Side-chain replacements in an antibody Fv against a Bacillales protein

The target is a nitrile hydratase alpha/thiocyanate hydrolase gamma domain-containing protein from Bacillales.

Target sequence: MVTADQLLKNQIIQKAWEDPSFKERLLTNPKAAIKELLGISIPDHVELTTQEETKDHFVLVIPPNPAETLPADNVRRFFW

Starting Fv, numbered sequentially along each chain: VH: QVQLVQSGAEVKKPGSSVKVSCKASGGNIKYFVIHWVRQAPGQGLEWMGGIFLVDDKTDYNQRFKGRVTITADESTSTAYMELSSLRSEDTAVYYCARSDGLIFEFHLLAYWGQGTLVTVSS VL: DIVMTQTPLSLSVTPGQPASISCRSSQSLLDYRGYNLLHWYLQKPGQSPQLLIEFASYRDSGVPDRFSGSGSGTDFTLKISRVEAEDVGVYYCMQSYQSPLTFGQGTKLEIK

Predicted structure:
Amino acid sequence: MVTADQLLKNQIIQKAWEDPSFKERLLTNPKAAIKELLGISIPDHVELTTQEETKDHFVLVIPPNPAETLPADNVRRFFW
Amino acid sequence: QVQLVQSGAEVKKPGSSVKVSCKASGGNIKYFVIHWVRQAPGQGLEWMGGIFLVDDKTDYNQRFKGRVTITADESTSTAYMELSSLRSEDTAVYYCARSDGLIFEFHLLAYWGQGTLVTVSS
Amino acid sequence: DIVMTQTPLSLSVTPGQPASISCRSSQSLLDYRGYNLLHWYLQKPGQSPQLLIEFASYRDSGVPDRFSGSGSGTDFTLKISRVEAEDVGVYYCMQSYQSPLTFGQGTKLEIK
């Protein structure tokens, strides 16, 4: 099942594939590039990093462990 | 410039319906969530539901199940809330509000319309 | 539904004095990422609500630093270090941990 976040991420990535100038802006200032593309503002306290993968350079992202939660407090999220 | 502009006040009879509009500027309505929140006179805030066009999802407060319909039109950048089978208890100011719901759900209900008074006279 | 309980429901403060508002949730609002999904809004007289603080402790852009939020899990506090006349209005906490989104009853702040 594709989440709303995945759909938005896919749109950002697709634009970067289509438009080299946008890709450069996304890699240098991702918050401004996302605001330009989607109109969404990301707060100043959030650090957002972008990195381009290449043929022999892969990035393994280790997210927070979803199983590390207080008991009974992560049953449901607002759908976003 | 984020701005949400709502339709004008309405006076309705019990049993009828009302449809309130919310025109959004400062971004593509497809990429953020529009919520509807109401406030009865002298009362607190009550979330009614929200719509996210990117994945075509709506979510409703079950308290209003069957009476509330939330829609949006990307081409006009406008969201709508329709409340049916009106009762006098539905007299309230109805607000639309915007969330920027990427990754960490930032700016939740960060931008609000001016409100629309709906009066249901019994 | 998550019930949000604010205390006090009304608060009268001399200008320049501190104010403190409590919000308690019926279950923990701490998510798996370590965020508390608790937010504070101010509704000034005759106005729409405005976001003050998100995730318990992060001030929204343009909010004065005399406002601060703290707490975790089920117990949260909004503090105003020195109340000013422009701070008058009704303060609401709101949880986004699960649908439906729910607000506290509100705390009316007045100047005495």
């Amino acid at each position: 099942m594709v989440t709303a976040d995945q759909l938005l991420k896919n749109q950002i990535i697709q634009k970067a594939w289509e438009d080299p100038s946008f890709k450069e802006r996304l890699l240098t200032n991702p918050k401004a590039a996302i605001k330009e593309l989607l109109g969404i503002s990301i707060p100043d306290h959030v650090e957002l990093t972008t990195q381009e993968e290449t043929k022999d350079h892969f990035v393994l992202v280790i997210p927070p462990n979803p199983a590390e939660t207080l008991p009974a407090d992560n049953v449901r999220r607002f759908f976003w | 410039q984020v701005q949400l502009v709502q339709s004008g006040a309405e006076v309705k009879k019990p049993g009828s319906s009302v449809k309130v509009s919310c025109k959004a500027s400062g971004g593509n309505i497809k990429y953020f969530v529009i919520h509807w929140v109401r406030q009865a006179p002298g009362q607190g805030l009550e979330w009614m539901g929200g719509i996210f066009l990117v994945d075509d999802k709506t979510d409703y407060n079950q308290r209003f199940k069957g009476r509330v319909t939330i829609t949006a039109d990307e081409s006009t950048s406008t969201a709508y809330m329709e409340l049916s089978s009106l009762r006098s208890e539905d007299t309230a100011v109805y607000y639309c509000a915007r969330s920027d719901g990427l990754i960490f759900e930032f700016h939740l209900l960060a931008y609000w319309g001016q409100g629309t008074l709906v009066t249901v006279s019994s | 539904d998550i019930v949000m309980t604010q205390t006090p429901l009304s608060l009268s403060v001399t200008p320049g004095q501190p104010a403190s508002i409590s919000c308690r949730s019926s279950q923990s609002l701490l998510d798996y990422r370590g965020y508390n999904l608790l937010h504070w809004y101010l509704q000034k007289p005759g106005q729409s609500p405005q976001l003050l603080i998100e995730f318990a402790s992060y001030r929204d852009s343009g909010v004065p630093d005399r406002f601060s939020g703290s707490g975790s899990g089920t117990d949260f506090t909004l503090k105003i270090s020195r109340v000013e006349a422009e701070d008058v209005g009704v303060y609401y906490c709101m949880q986004s941990y699960q649908s439906p989104l729910t607000f506290g009853q509100g705390t009316k702040l007045e100047i005495k």

Every structure and effect described here comes from comparing computed complexes, not from measurement.

The first mutant combines heavy V33Y with light L30V and is predicted to leave binding about the same. Heavy V33 rests against target W80, whereas the larger tyrosine meets target F79, and heavy F52 loses W80 as well. Light position 30 only grazes the target with either side chain. The starting design remains the parent sequence.

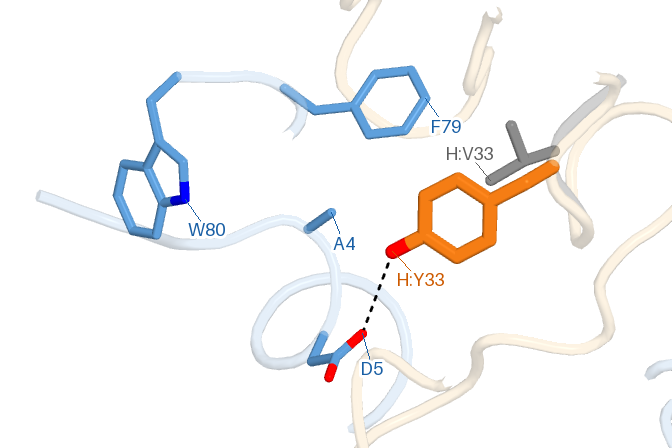
Heavy V33Y, with the old side chain in gray, the new one in orange, and target A4, D5, F79 and W80 in blue. Throughout, dashed lines are the polar contacts of just the one model drawn; some don't hold up in repeat predictions, and the text doesn't count them.

Heavy D100W with heavy F106G is predicted to diminish binding. In the parent sequence, D100 touches target I40 and hydrogen-bonds to the backbone of target S41, while F106 covers target P43, H45 and V46. The mutant cannot be placed reliably, so crowding by tryptophan and loss of the phenyl ring both remain possible causes.

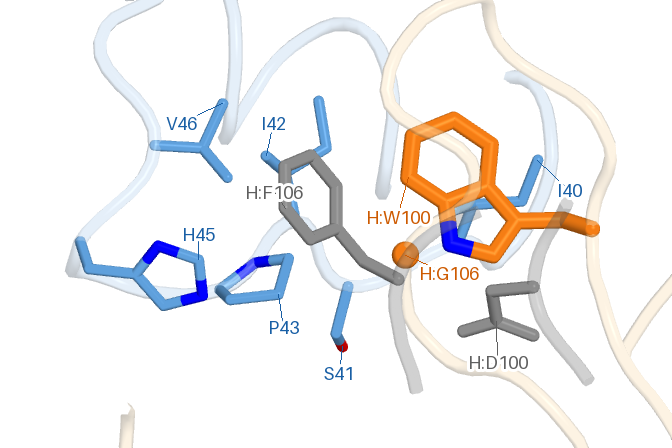
Heavy D100W and F106G beside target I40, S41, P43, H45 and V46.

Pairing heavy V33T with heavy G101K also diminishes predicted binding. Threonine puts a hydroxyl where valine meets target W80, and lysine adds a long, charged chain where glycine skims target D5. Either might fit poorly, but there is no dependable model of the new contacts.

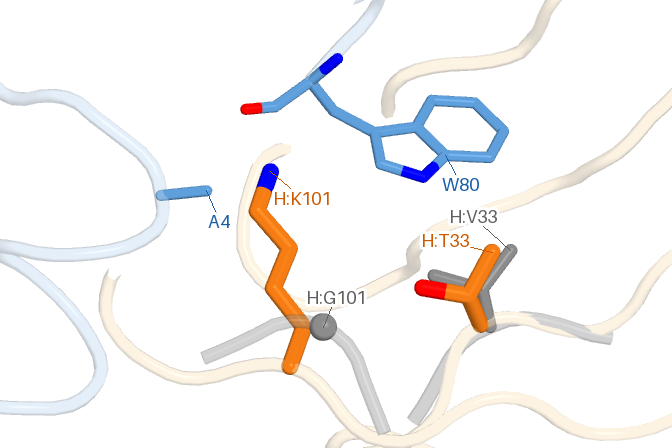
Heavy G101K and V33T with target A4 and W80.

Heavy E105D has little predicted effect. The glutamate brushes target F78 and W80, and the shorter aspartate brushes target F79. The charge is conserved, and there is probably little packing to lose.

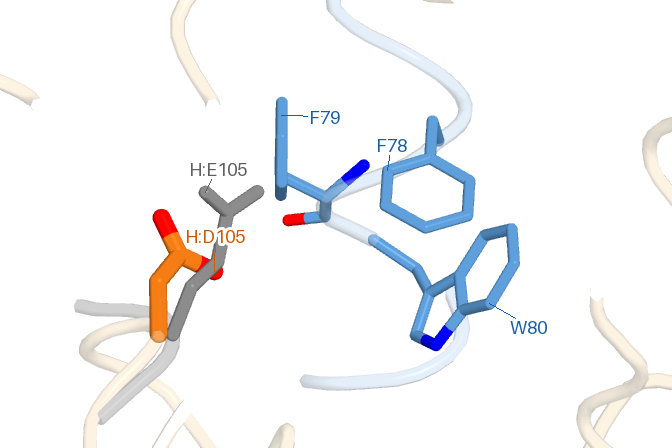
Heavy E105D near target F78, F79 and W80.

With heavy Y31F and heavy F106M, predicted binding is essentially unchanged. F31 still lies against target L8, Q11 and L38, though without the hydrogen bond to Q11, suggesting that the ring matters more than the hydroxyl. M106 gives up target H45 but keeps the nonpolar P43 and V46. Neither replacement is retained.

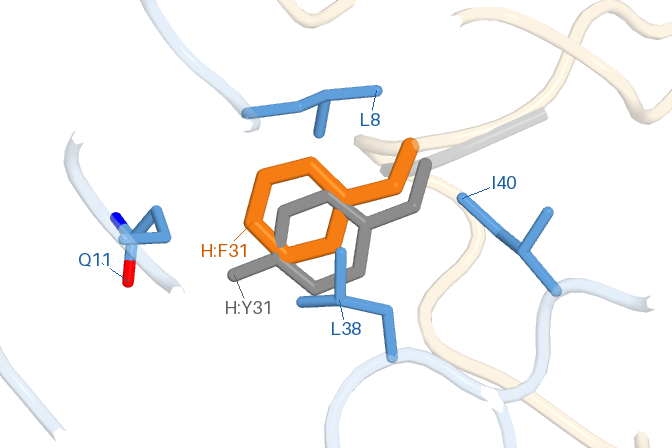
Heavy Y31F among target L8, Q11, L38 and I40.

The mutant bearing heavy Y31T and heavy V33S is predicted to diminish binding. Small polar groups replace the ring that meets target L8, Q11 and L38 and the valine that meets target W80. Lost hydrophobic contact is a reasonable inference, although the mutant's placement is uncertain.

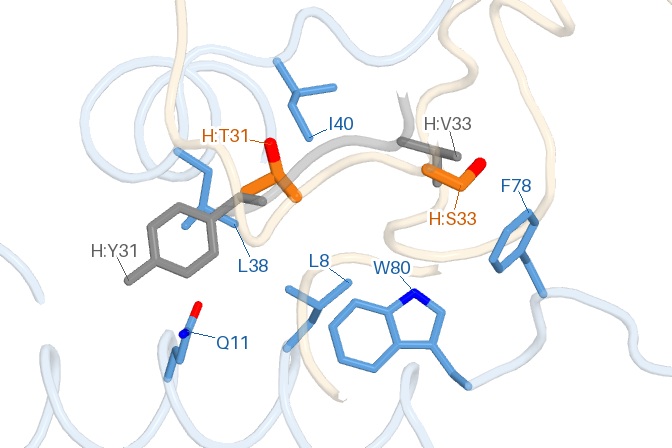
Heavy Y31T and V33S with target L8, Q11, L38 and W80.

Heavy R98N and light S99M together diminish computed binding. The arginine donates a hydrogen bond to the backbone of target G39, and the serine lightly touches target F78. Asparagine may be too short or methionine too bulky, but no trustworthy structure emerges to distinguish these explanations.

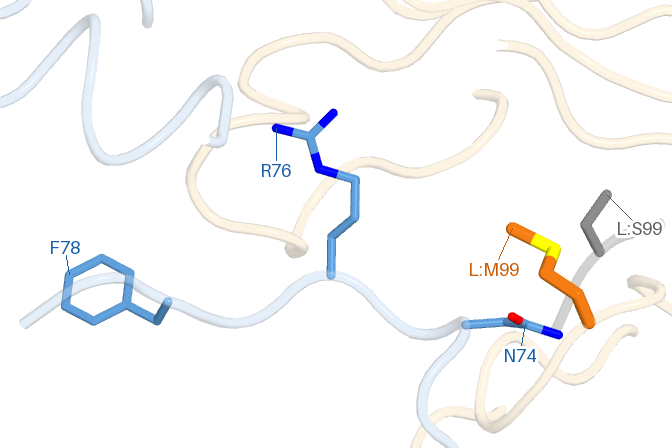
Light S99M beside target N74, R76 and F78.

On its own, heavy G50I is predicted to diminish binding. The glycine, in CDR-H2, makes only glancing contact with target F79, and the isoleucine's contacts cannot be assigned. A branched side chain may crowd the neighboring antibody residues that receive the target's aromatic tail.

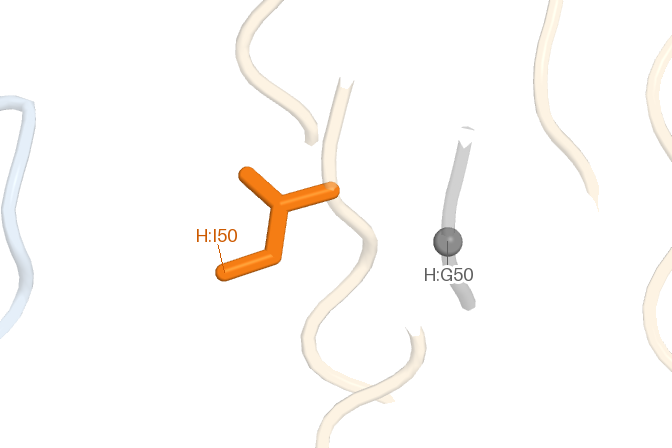
Heavy G50I, with no target residue close enough to be drawn.

Heavy V54L with light Q98G is predicted to boost binding. V54 contacts target A4 and L8, while the longer leucine reaches L7 and L8 on the same helix, a plausible hydrophobic match. Light position 98 stays at the fringe of the interface. Elsewhere, heavy D55 gains target L7, heavy L102 gains target I12, and light R33 gains target P64. The benefit cannot be assigned to either replacement alone, and both enter the parent sequence.

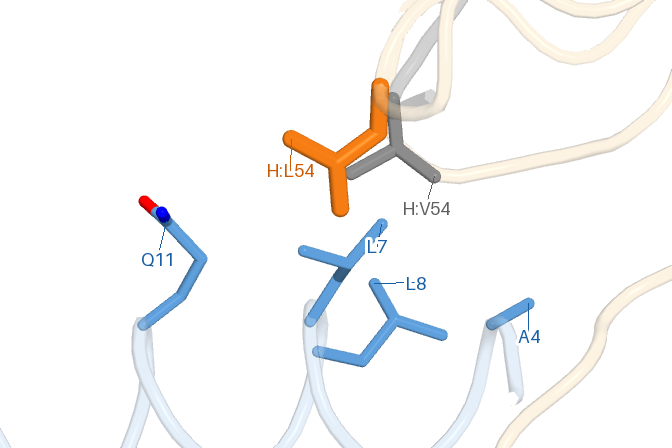
Heavy V54L with target A4, L7, L8 and Q11.

Combining heavy Y31M and heavy L54S is predicted to diminish binding sharply. Y31 normally covers target L8, Q11 and L38, and L54 covers target L7 and L8. No reliable arrangement is found for the mutant, but removing both the ring and the leucine probably strips much of the packing around target L8.

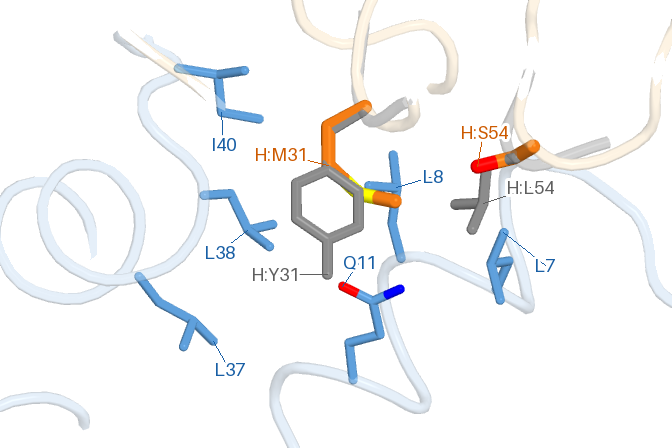
Heavy Y31M and L54S near target L7, L8, Q11 and L38.

Heavy D55L diminishes predicted binding in this parent sequence. The aspartate lies against target L7, whereas the leucine turns to target A4, which heavy L54 now touches too. Light R33 loses target P64. These modest shifts do not clearly explain the result, and the aspartate stays.

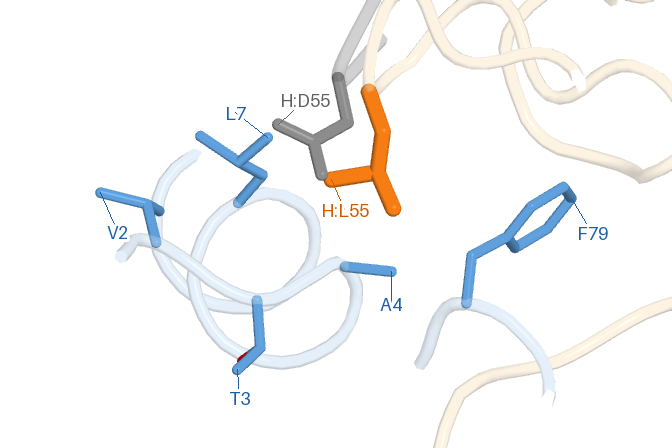
Heavy D55L with target V2, T3, A4, L7 and F79.

For heavy L54D with heavy G101I, the prediction is greatly diminished binding. Aspartate brings a charge to the site facing target L7 and L8, and isoleucine adds bulk where glycine just reaches L8. Burying a charge and crowding the helix could both be costly, though the complex is too uncertain to show either.

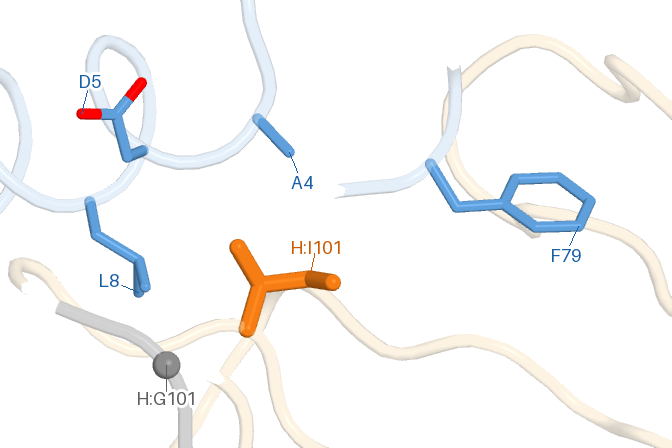
Heavy G101I beside target A4, D5, L8 and F79.

The single replacement heavy D100S is expected to diminish binding. Aspartate sits against target I40, while serine scarcely reaches target S41. The hydrogen bonds from heavy Y31 to target Q11 and from heavy R98 to target G39 disappear, and new contacts, such as heavy F32 with target I40, apparently do not compensate. The aspartate may help position CDR-H3 against this target loop.

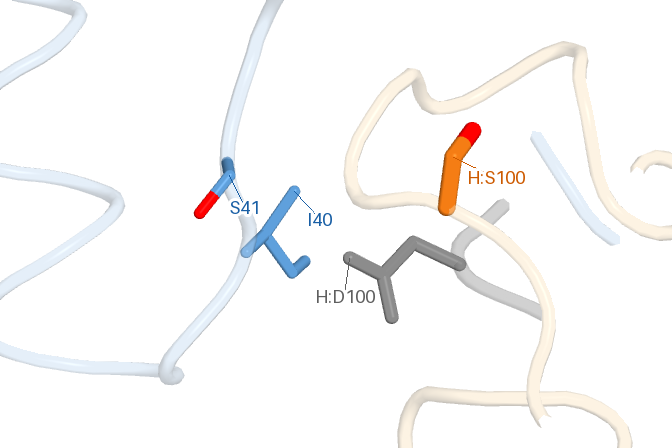
Heavy D100S next to target I40 and S41.

Heavy R98V with heavy Y111T leaves modelled binding much as it was. Valine forfeits the hydrogen bond to target G39, and position 111 has no lasting target contact in either form. Some other contacts are lost, but heavy F32 picks up target G39 and heavy D100 forms a backbone hydrogen bond with target S41. The arginine thus seems dispensable here, although the parent sequence keeps R98 and Y111.

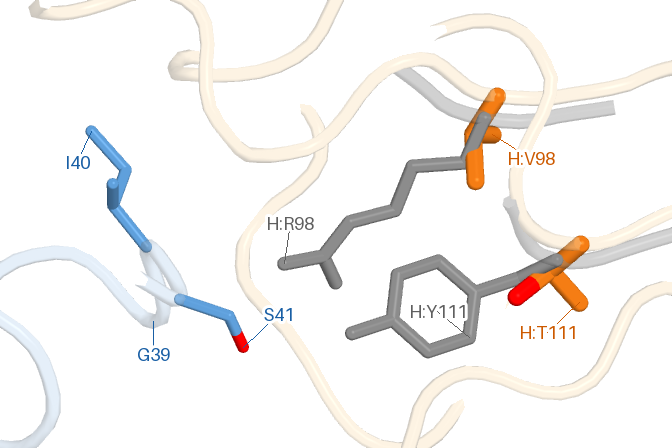
Heavy R98V and Y111T with target G39, I40 and S41.

Light G98A makes no appreciable difference to predicted binding. Glycine skims target V75, R76 and F78, and alanine adds only a faint touch on target R77. A methyl group appears tolerated, but it is not carried forward.

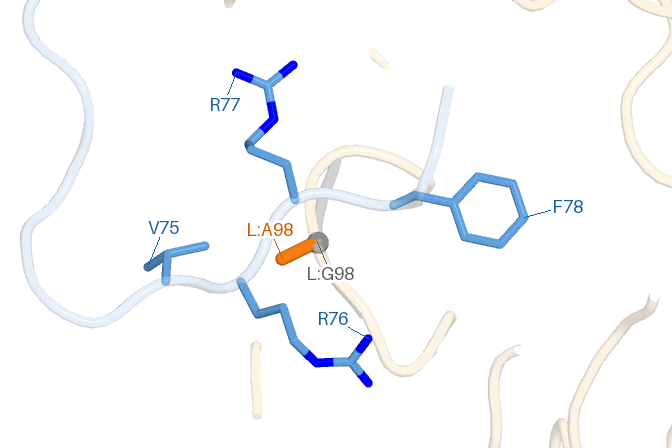
Light G98A alongside target V75, R76, R77 and F78.

Together, heavy K57R and heavy I103F are predicted to boost binding. The lysine has no persistent contact in the parent sequence, whereas arginine hydrogen-bonds to the backbone of target V2 and leans on target W80. F103 preserves the isoleucine's backbone hydrogen bond to target D5 and its contact with target L48, and also reaches target K9 and I42, perhaps filling a nonpolar hollow more fully. Either replacement may supply the gain, which comes despite losses that include the bond from heavy Y31 to target Q11 and the contact of heavy L54 with target L8. Both join the parent sequence.

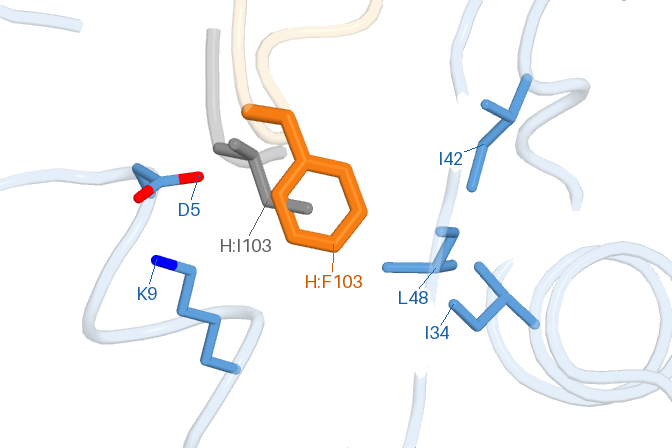
Heavy I103F among target D5, K9, I34, I42 and L48.

Made in this new background, heavy D55L is predicted to boost binding. The aspartate's contact with target L7 gives way to leucine contacts with both A4 and F79 of the target. Heavy Y31 recovers its hydrogen bond to target Q11, heavy L54 regains target L8, and heavy R57 moves its hydrogen bond from the backbone of target V2 to that of F78. The earlier D55L mutant lacks R57 and F103, so one or both may let the leucine bridge the target's helix and tail. The replacement is kept.

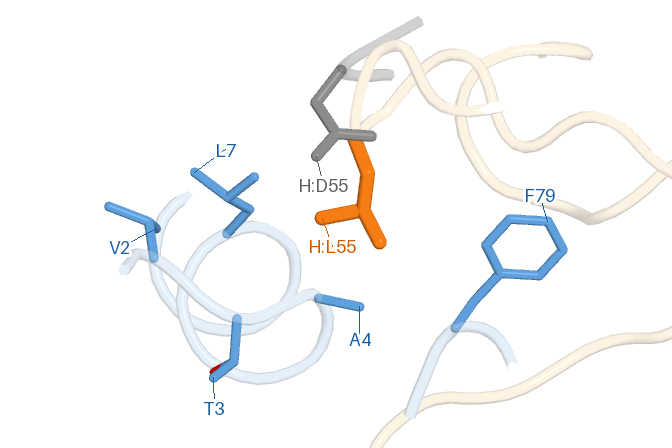
Heavy D55L, with the old binder laid onto the new pose, near target V2, T3, A4, L7 and F79.

The best design carries heavy V54L, D55L, K57R and I103F with light Q98G, a set predicted to boost binding greatly over the start.

Its sequence is: VH: QVQLVQSGAEVKKPGSSVKVSCKASGGNIKYFVIHWVRQAPGQGLEWMGGIFLLLDRTDYNQRFKGRVTITADESTSTAYMELSSLRSEDTAVYYCARSDGLFFEFHLLAYWGQGTLVTVSS VL: DIVMTQTPLSLSVTPGQPASISCRSSQSLLDYRGYNLLHWYLQKPGQSPQLLIEFASYRDSGVPDRFSGSGSGTDFTLKISRVEAEDVGVYYCMQSYGSPLTFGQGTKLEIK

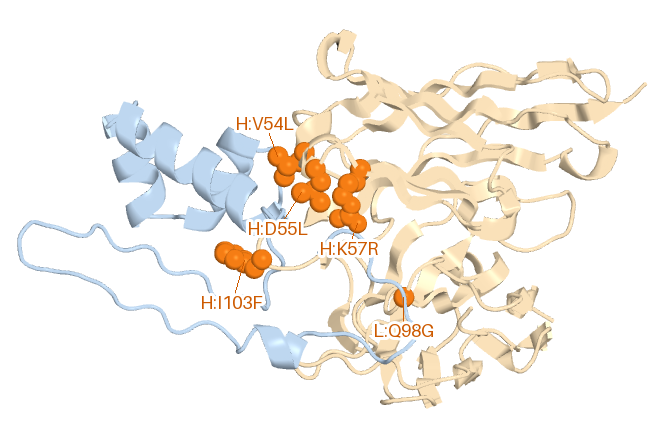
The whole final complex, with the target in pale blue, the binder in pale orange and side chains that differ from the start as orange spheres.

Against this target, the predictions favor broad hydrophobic coverage edged by hydrogen bonds. The target helix bearing A4, L7, L8 and Q11 is best met by an aromatic ring at heavy 31 and leucine at heavy 54, with leucine at heavy 55 favored only in the background containing heavy R57 and F103. In CDR-H3, heavy L102 and F103 extend the nonpolar surface to target I12, I42 and L48. The target loop around S41 and P43 suits aspartate at heavy 100, a hydrogen bond from heavy H107, and phenylalanine or methionine at heavy 106.

The target's aromatic tail, F78 to W80, is modelled against the largely nonpolar heavy V33, W47, F52 and L55 and light L101, with heavy R57 bonding to its backbone. Nearby, target R76 forms a salt bridge with heavy D59 and hydrogen bonds with light S99.

The predictions disfavor isoleucine in place of heavy G50 and serine in place of heavy D100. Less certainly, because the evidence comes from paired replacements, they also argue against bulk at heavy 101, small polar or charged residues at heavy 54, small polar residues at heavy 33, and removal of the ring at heavy 31 or the side chain at heavy 106.